The target was a bacterial BrnT family toxin, with the sequence: MANLRWTWNDDKNKTNKLKHGLGFETAKLVFNDPLADSRRDPFPNEERWQTVSLAGYVIIFVVHTSPEYESENGEIIGRIISARKATKYERRAYEEGHF
The starting binder was a nanobody, numbered here sequentially from its first residue: QVQLVESGGGPVEAGGSLRLSCAASGRSYFSSIIAWFRQAPGKEREFLSVLVANIPAPSIADSVKGRFTMSRDPAKITVYLQMNGLKPEDTAVYYCAAYPIGDDDSDDDNDGETDWGQGTQVTVSS

This is the structural model for those sequences.
């Protein structure tokens, strides 16, 4: 059975909670929205993606790596880097389906 | 919990193509993380591909790279596995799996059950 695991740096999670009121434990729930929409993050040193997704009545913006399958462990592993509420512009892009 | 249903399997001649579908039945929303696996007779279940939101196939098995492609219907929650250049060794039962994310603080992000479909048989004749 292939397991899915989202990982993160614990210190970044604490900072993100203080700054944005949003923990990565909650942010990973963006992947329960089948209409989640992603675009490449401009960070140059690692393949990262920006994903907007509906959580309740709020659109959340999450930066994360591209999850990859590791055959040795049988796991799909991704990393959450940051999370916040979407801006008004990002919410409209989600609603219109062209983020 | 949502029931997954695979469809589109069947007999096909070598070199042919099939498109498998994975759809949720019921009213629940569908995870944005869907994977395809297959199991040939007498073999362990083999990972094929995973789709996360609309990110281009972040992981795909070497055995099918260049021949199989995952996609998602932008208007629906249906996920597809496009299989081209089919070979007799692709004969297997094909399964989709959804990875719903639990809302607790466990280390396992799919600490809910991985939702497996019933499977669809693909039989490739020479």
């Amino acid at each position: 059975m292939a397991n899915l695991r989202w990982t993160w740096n614990d210190d970044k999670n604490k900072t993100n909670k203080l700054k944005h009121g949003l923990g990565f434990e909650t942010a990973k729930l963006v992947f329960n929205d089948p209409l989640a929409d992603s675009r490449r993050d401009p960070f140059p040193n690692e393949e990262r993606w920006q994903t907007v997704s509906l959580a309740g009545y709020v659109i959340i913006f999450v930066v994360h790596t591209s999850p990859e399958y590791e055959s040795e462990n049988g796991e799909i592993i991704g990393r959450i880097i940051s999370a916040r509420k979407a801006t008004k512009y990002e919410r409209r892009a989600y609603e219109e389906g062209h983020f | 919990q949502v029931q997954l249903v695979e469809s589109g399997g069947g007999p096909v001649e070598a070199g042919g193509s099939l498109r498998l579908s994975c759809a949720a039945s019921g009213r629940s929303y569908f995870s944005s993380i869907i994977a395809w696996f297959r199991q040939a007779p007498g073999k362990e279940r083999e990972f094929l591909s995973v789709l996360v939101a609309n990110i281009p196939a972040p992981s795909i098995a070497d055995s099918v790279k260049g021949r199989f492609t995952m996609s998602r219907d932008p208007a629906k929650i249906t996920v597809y596995l496009q299989m081209n250049g089919l070979k007799p060794e692709d004969t297997a039962v094909y399964y989709c799996a959804a990875y719903p994310i639990g809302d607790d603080d466990s280390d396992d992000d799919n600490d809910g059950e991985t939702d497996w479909g019933q499977g669809t048989q693909v039989t490739v004749s020479s």
All structures were computer models, and every effect on binding was a prediction scored from those modelled interfaces, not a measurement.

The first mutation was V to L at position 52, in CDR2. In the starting design, V52 packed against F31, on a helix of the target, and P67, in a loop. The complex between the target and the V52L variant was predicted to bind less tightly than the starting design, which remained the incumbent. The model gave no reliable placement for L52, so its new contacts could not be read. The larger side chain may not have fitted this version of the interface, although both residues are hydrophobic.

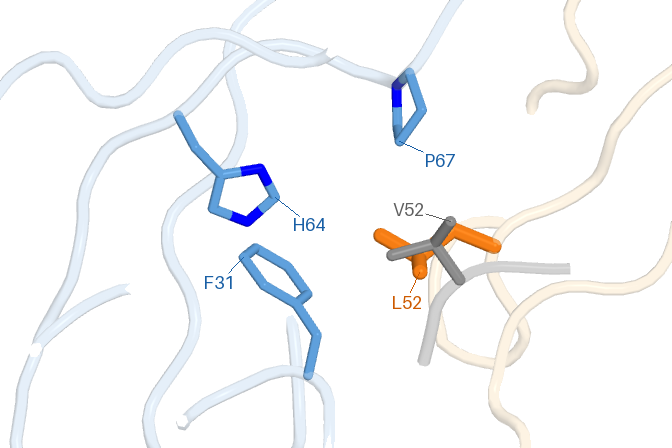
V to L at position 52, with the old side chain in gray, the new one in orange, and target residues F31, H64 and P67 in blue. Dashes in these pictures mark polar contacts in a single prediction; the discussion ignores those that don't recur across predictions.

The next mutation, P to F at position 58, also lay in CDR2. P58 had only grazed the target's S66, P67 and E68. It was the P58F variant whose binding was assessed here, and that binding was predicted to be on par with that of the incumbent, which was kept. F58 packed against the target's F31, W49, H64 and P67, but the binder shifted. In CDR1, Y29 lost its packing on P34, I33 lost F31, and the backbone hydrogen bond between S32 and F31 disappeared. The new aromatic contacts probably came at the expense of the old ones.

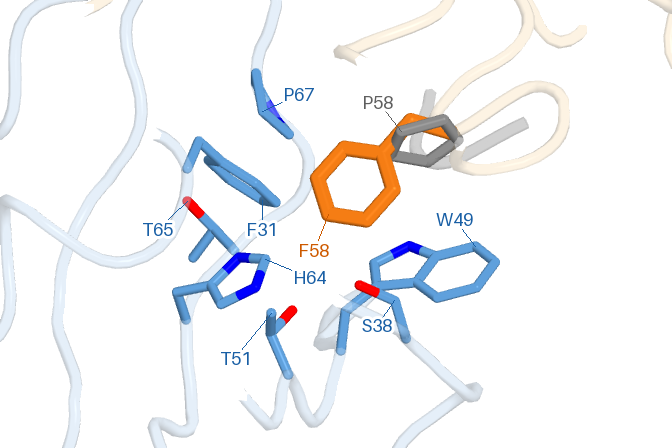
P to F at position 58, with the old binder laid onto the new pose and target residues F31, S38, W49, T51, H64, T65 and P67 drawn.

D to N at position 111 changed a CDR3 residue that had no steady contact with the target. In the presence of D111N, binding to the target was predicted to be enhanced, and the mutation was carried forward into a new incumbent. N111 did not touch the target either. Elsewhere in the loop, D108 now packed against the target's N3 and D109 against its L4. The mutation removed one negative charge from a strongly acidic loop, which may have eased repulsion within it, but the contacts did not establish this.

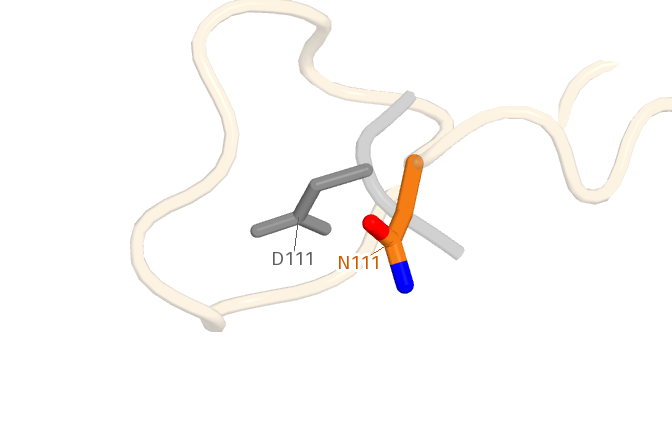
D to N at position 111, where no target residue is close enough to be drawn.

I to D at position 101 fell in the same loop. I101 had packed against the target's K28, L29 and N32, and its backbone had hydrogen-bonded to N32. The complex between the target and the I101D variant was predicted to bind far less tightly than the incumbent, which stayed in place. D101 had no dependable modelled position. The likely reason is that a charged side chain was a poor substitute for a hydrophobic one at a site where packing mattered, even with K28 nearby.

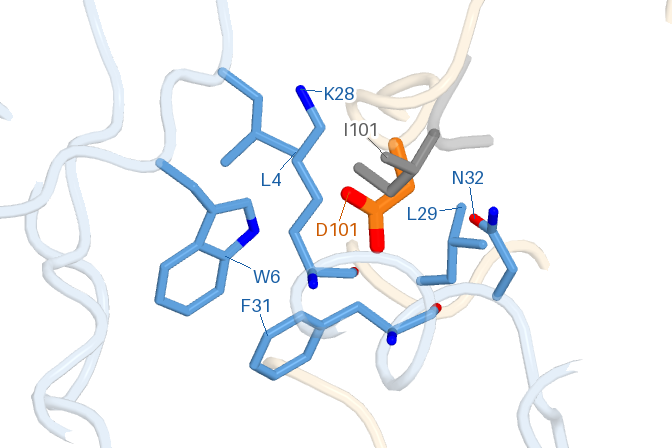
I to D at position 101, with target residues L4, W6, K28, L29, F31 and N32 drawn.

One mutant combined I to F at position 55, in CDR2, with I to F at position 101, in CDR3. I55 had packed against the target's S38 and W49, while I101 had made the contacts described above. It was the double variant whose binding was assessed, and that binding was predicted to be stronger than that of the incumbent. Both mutations were carried forward.

F55 reached across F31, S38, W49, H64, S66 and P67, whereas F101 packed against L4 and F31. The binder shifted, and I33 and V52 both gained packing on I76. The side chain of N54 gained a hydrogen bond to the backbone of P34, while S31 and S32 lost their hydrogen bonds to F31. The broad aromatic surface at position 55 may have helped, but this mutant alone could not separate the two mutations.

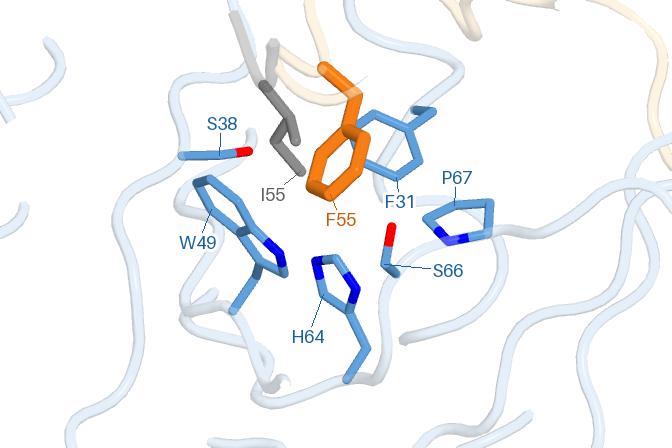
I to F at position 55, with target residues F31, S38, W49, H64, S66 and P67 drawn.

F to Y at position 30 altered a CDR1 residue with no steady contact with the target. In the presence of F30Y, binding to the target was predicted to be essentially unaffected, and the incumbent was retained. Y30 made no steady contact either. Adding a hydroxyl group to a side chain that was not engaged with the target would be expected to matter little.

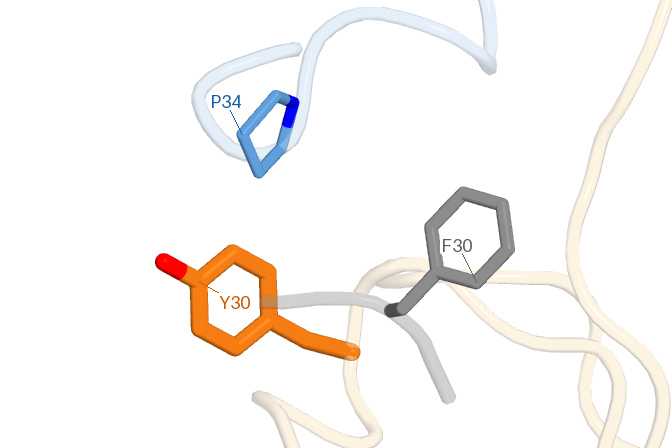
F to Y at position 30, with the old binder laid onto the new pose and target residue P34 drawn.

D to P at position 105 was made in CDR3, where D105 had no steady contact with the target. The complex between the target and the D105P variant was predicted to bind far less tightly than the incumbent, which was therefore kept. P105 remained out of contact, and Y99 even gained packing on the target's A2. The contacts therefore did not explain the loss. Proline restricts the backbone, so it may have disfavored the loop shape that the interface needed.

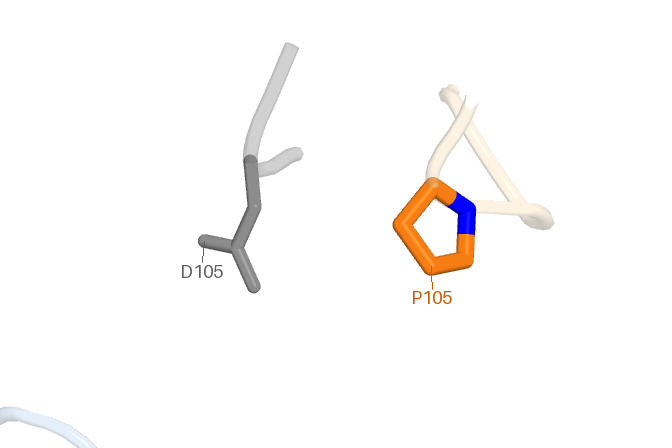
D to P at position 105, with the old binder laid onto the new pose and no target residue close enough to be drawn.

F to I at position 101 restored the original residue there while leaving F55 in place. F101 had packed against the target's L4 and F31. It was the F101I variant whose binding was assessed, and that binding was predicted to be stronger than that of the incumbent. I101 was carried forward, still packing against F31 but no longer against L4.

A compact hydrophobic side chain thus appeared to suit this position better than a bulky aromatic one. The result also clarified the earlier double mutant: its predicted gain had come with F55 and despite F101, since F55 with the original I101 did better still.

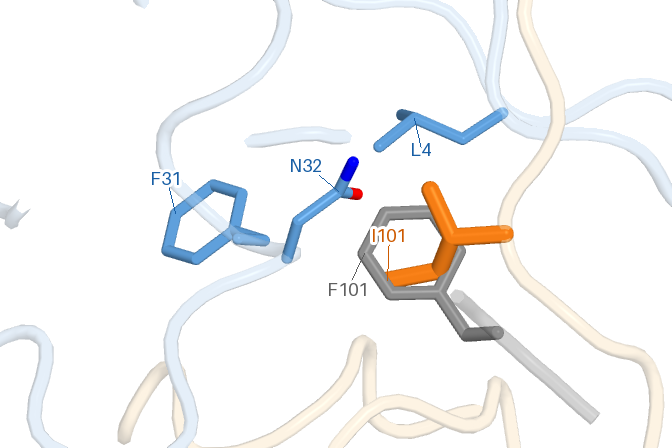
F to I at position 101, with target residues L4, F31 and N32 drawn.

F to Y at position 30 was then made in this new incumbent, where F30 did pack against the target's P34. In the presence of F30Y, binding to the target was again predicted to be about the same, and F30 was retained. Y30 kept the packing on P34, and the backbone of G102 gained a hydrogen bond to N32. Both residues offer an aromatic ring, which probably explains why the contact with P34 survived.

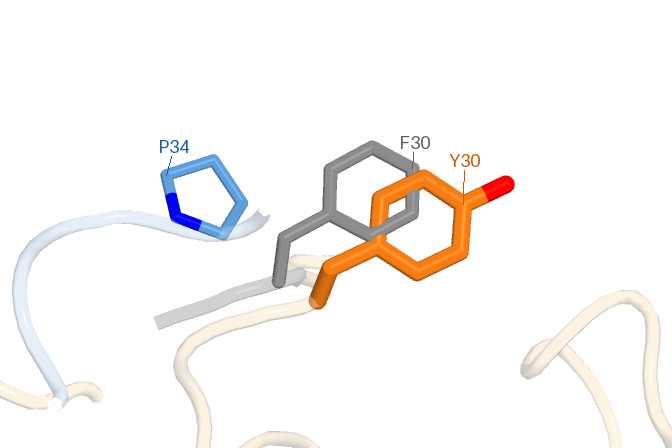
F to Y at position 30, with target residue P34 drawn.

P to K at position 100 replaced a CDR3 residue that had no steady contact with the target but sat between Y99 and I101, which did. The complex between the target and the P100K variant was predicted to bind far less tightly than the incumbent, which was left unchanged. K100 only brushed N32, and the binder shifted. I33 and V52 lost their packing on I76, and N54 lost its hydrogen bond to the backbone of P34. New contacts from S32 to F31, Y99 to N3 and I101 to W6 did not make up for this. A long, charged side chain may have been hard to accommodate there.

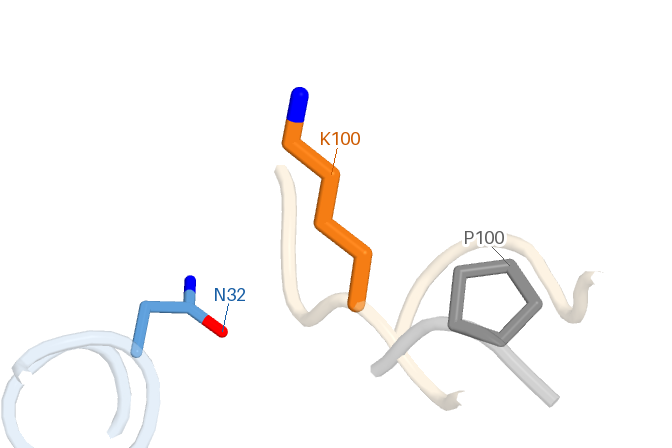
P to K at position 100, with target residue N32 drawn.

Another double mutant combined F to I at position 55 with D to N at position 105. F55 had packed against the target's F31, S38, W49, H64, S66 and P67, while D105 had no steady contact. It was this double variant whose binding was assessed, and that binding was predicted to be far weaker than that of the incumbent, so neither mutation was kept. I55 packed only against S38 and W49, and N105 touched nothing steadily. The binder shifted, and the contacts of I33 and V52 with I76 were lost, as was the hydrogen bond from N54 to P34. The smaller hydrophobic surface at position 55 probably contributed, but the share due to N105 could not be determined.

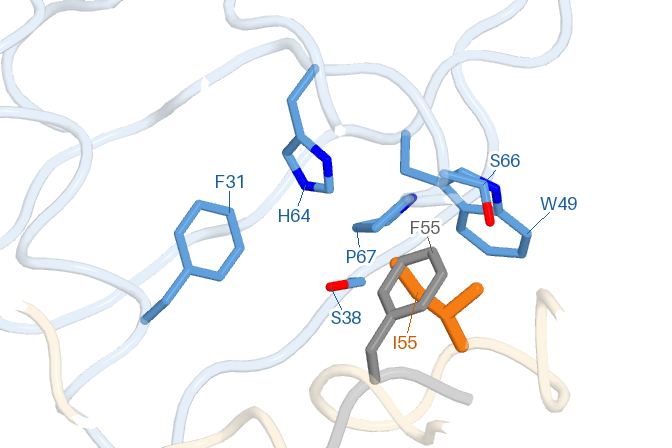
F to I at position 55, with target residues F31, S38, W49, H64, S66 and P67 drawn.

N to G at position 54 removed a CDR2 side chain that had hydrogen-bonded to the target's backbone at P34 and A36. In the presence of N54G, binding to the target was predicted to be greatly diminished, and N54 was retained. The model did not place G54 reliably. Glycine has no side chain with which to replace those hydrogen bonds, which is the likeliest reason for the loss.

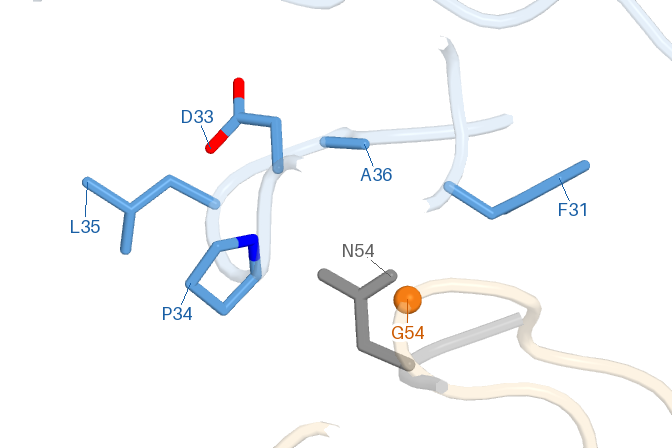
N to G at position 54, with target residues F31, D33, P34, L35 and A36 drawn.

F to S at position 30 replaced the aromatic ring that had packed against the target's P34 with a small polar side chain. The complex between the target and the F30S variant was predicted to bind about as tightly as the incumbent, which was kept. S30 made only marginal contact with P34. Together with the two F30Y results, this suggested that the packing at position 30 contributed little.

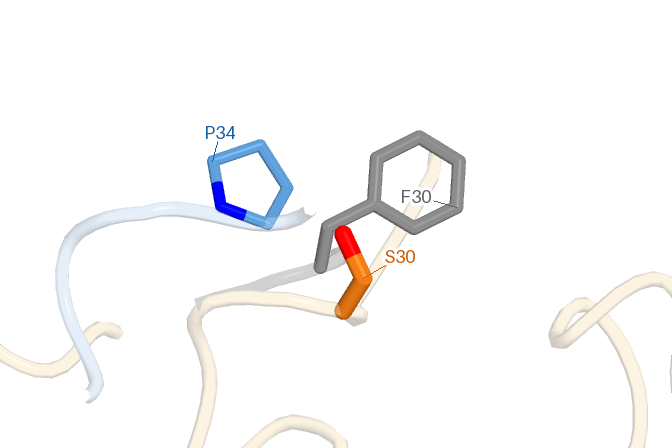
F to S at position 30, with target residue P34 drawn.

P to G at position 56 affected a CDR2 residue that had packed against the target's W49. It was the P56G variant whose binding was assessed, and that binding was predicted to be far weaker than that of the incumbent, which was retained. G56 had no trustworthy modelled position. Glycine offers no side chain to pack against W49 and is more flexible than proline, and either property could have contributed.

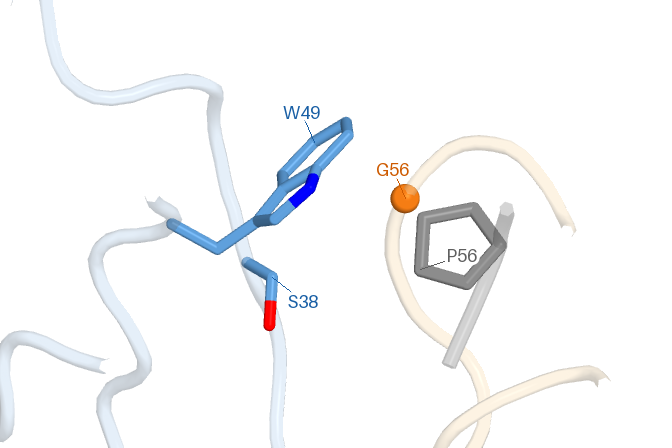
P to G at position 56, with target residues S38 and W49 drawn.

V to L at position 52 was tried once more, now alongside F55 and N111. V52 had packed against the target's F31, P67 and I76. In the presence of V52L, binding to the target was predicted to be enhanced this time, and L52 was carried forward. L52 kept F31 and P67 but gave up I76. N54 exchanged its hydrogen bonds to the backbone of P34 and A36 for one to the backbone of F31, and also packed against F31. F37 gained packing on M1. The larger hydrophobic side chain seems to have been accommodated in this altered setting, unlike in the starting design.

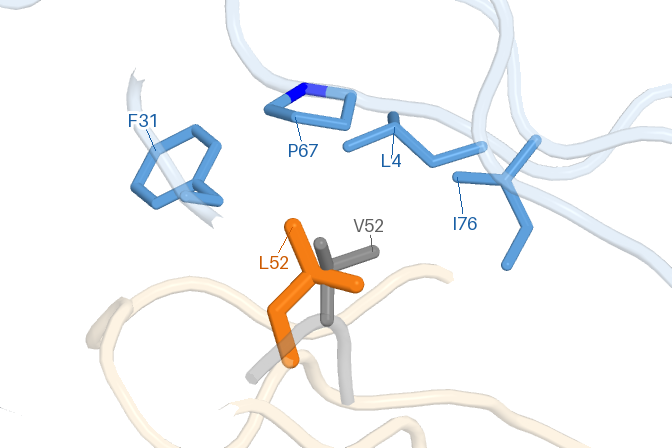
V to L at position 52, with target residues L4, F31, P67 and I76 drawn.

A further mutant combined F to Y at position 30 with A to S at position 57, in CDR2. F30 now only skimmed the target's P34, while A57 packed against W49. The complex between the target and this double variant was predicted to bind about as tightly as the incumbent, and neither mutation was adopted. Y30 had no steady contact, and S57 still packed against W49. Serine is nearly as small as alanine, which probably allowed that contact to persist.

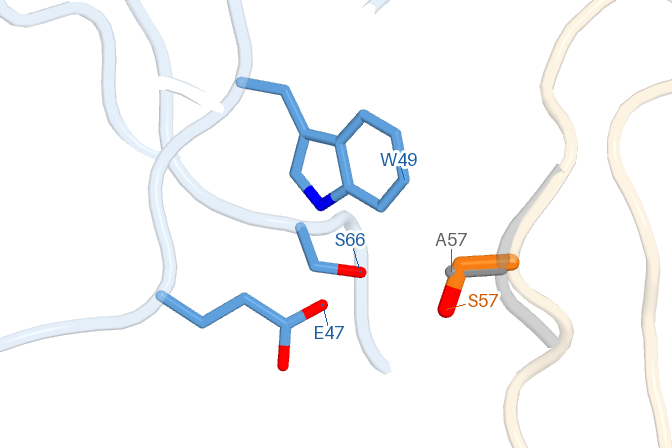
A to S at position 57, with target residues E47, W49 and S66 drawn.

The best design overall carried V52L, I55F and D111N, and was predicted to bind far more tightly than the starting nanobody: QVQLVESGGGPVEAGGSLRLSCAASGRSYFSSIIAWFRQAPGKEREFLSVLLANFPAPSIADSVKGRFTMSRDPAKITVYLQMNGLKPEDTAVYYCAAYPIGDDDSDDDNNGETDWGQGTQVTVSS

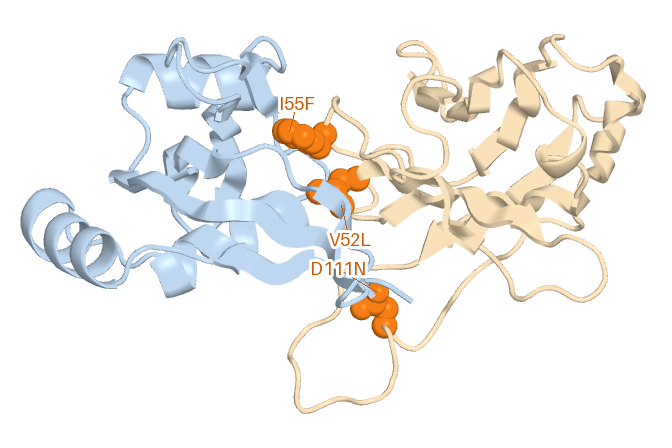
The whole final complex, with the target in pale blue, the binder in pale orange, and the side chains that differ from the start shown as orange spheres.

The predictions favored a binder that covers the target's F31, W49 and P67 with a hydrophobic CDR2. Position 55 called for a large aromatic side chain, which also reached S38, H64 and S66. Position 52 favored leucine over valine, but only once the surrounding interface had changed. Position 54 needed a side chain able to hydrogen-bond to the target's backbone around F31 to A36, and proline was strongly preferred to glycine at position 56, beside W49.

In CDR3, position 101 favored isoleucine: phenylalanine was less favorable and aspartate far worse. Y99 packed against M1 and A2 and hydrogen-bonded to the backbone of A2 in the final model, but it was never varied. Residues without steady contacts still mattered. Asparagine was preferred to aspartate at position 111, and proline to lysine at position 100. Proline was strongly disfavored at position 105, while the effect of asparagine there remained unresolved. Position 30 tolerated phenylalanine, tyrosine or serine, making it a poor place to seek large gains.

The predictions therefore advised against placing charge at position 101, removing the side chains at positions 54 and 56, or disturbing the CDR3 loop at positions 100 and 105. They also favored retesting a rejected mutation after its neighbors had changed, as position 52 showed.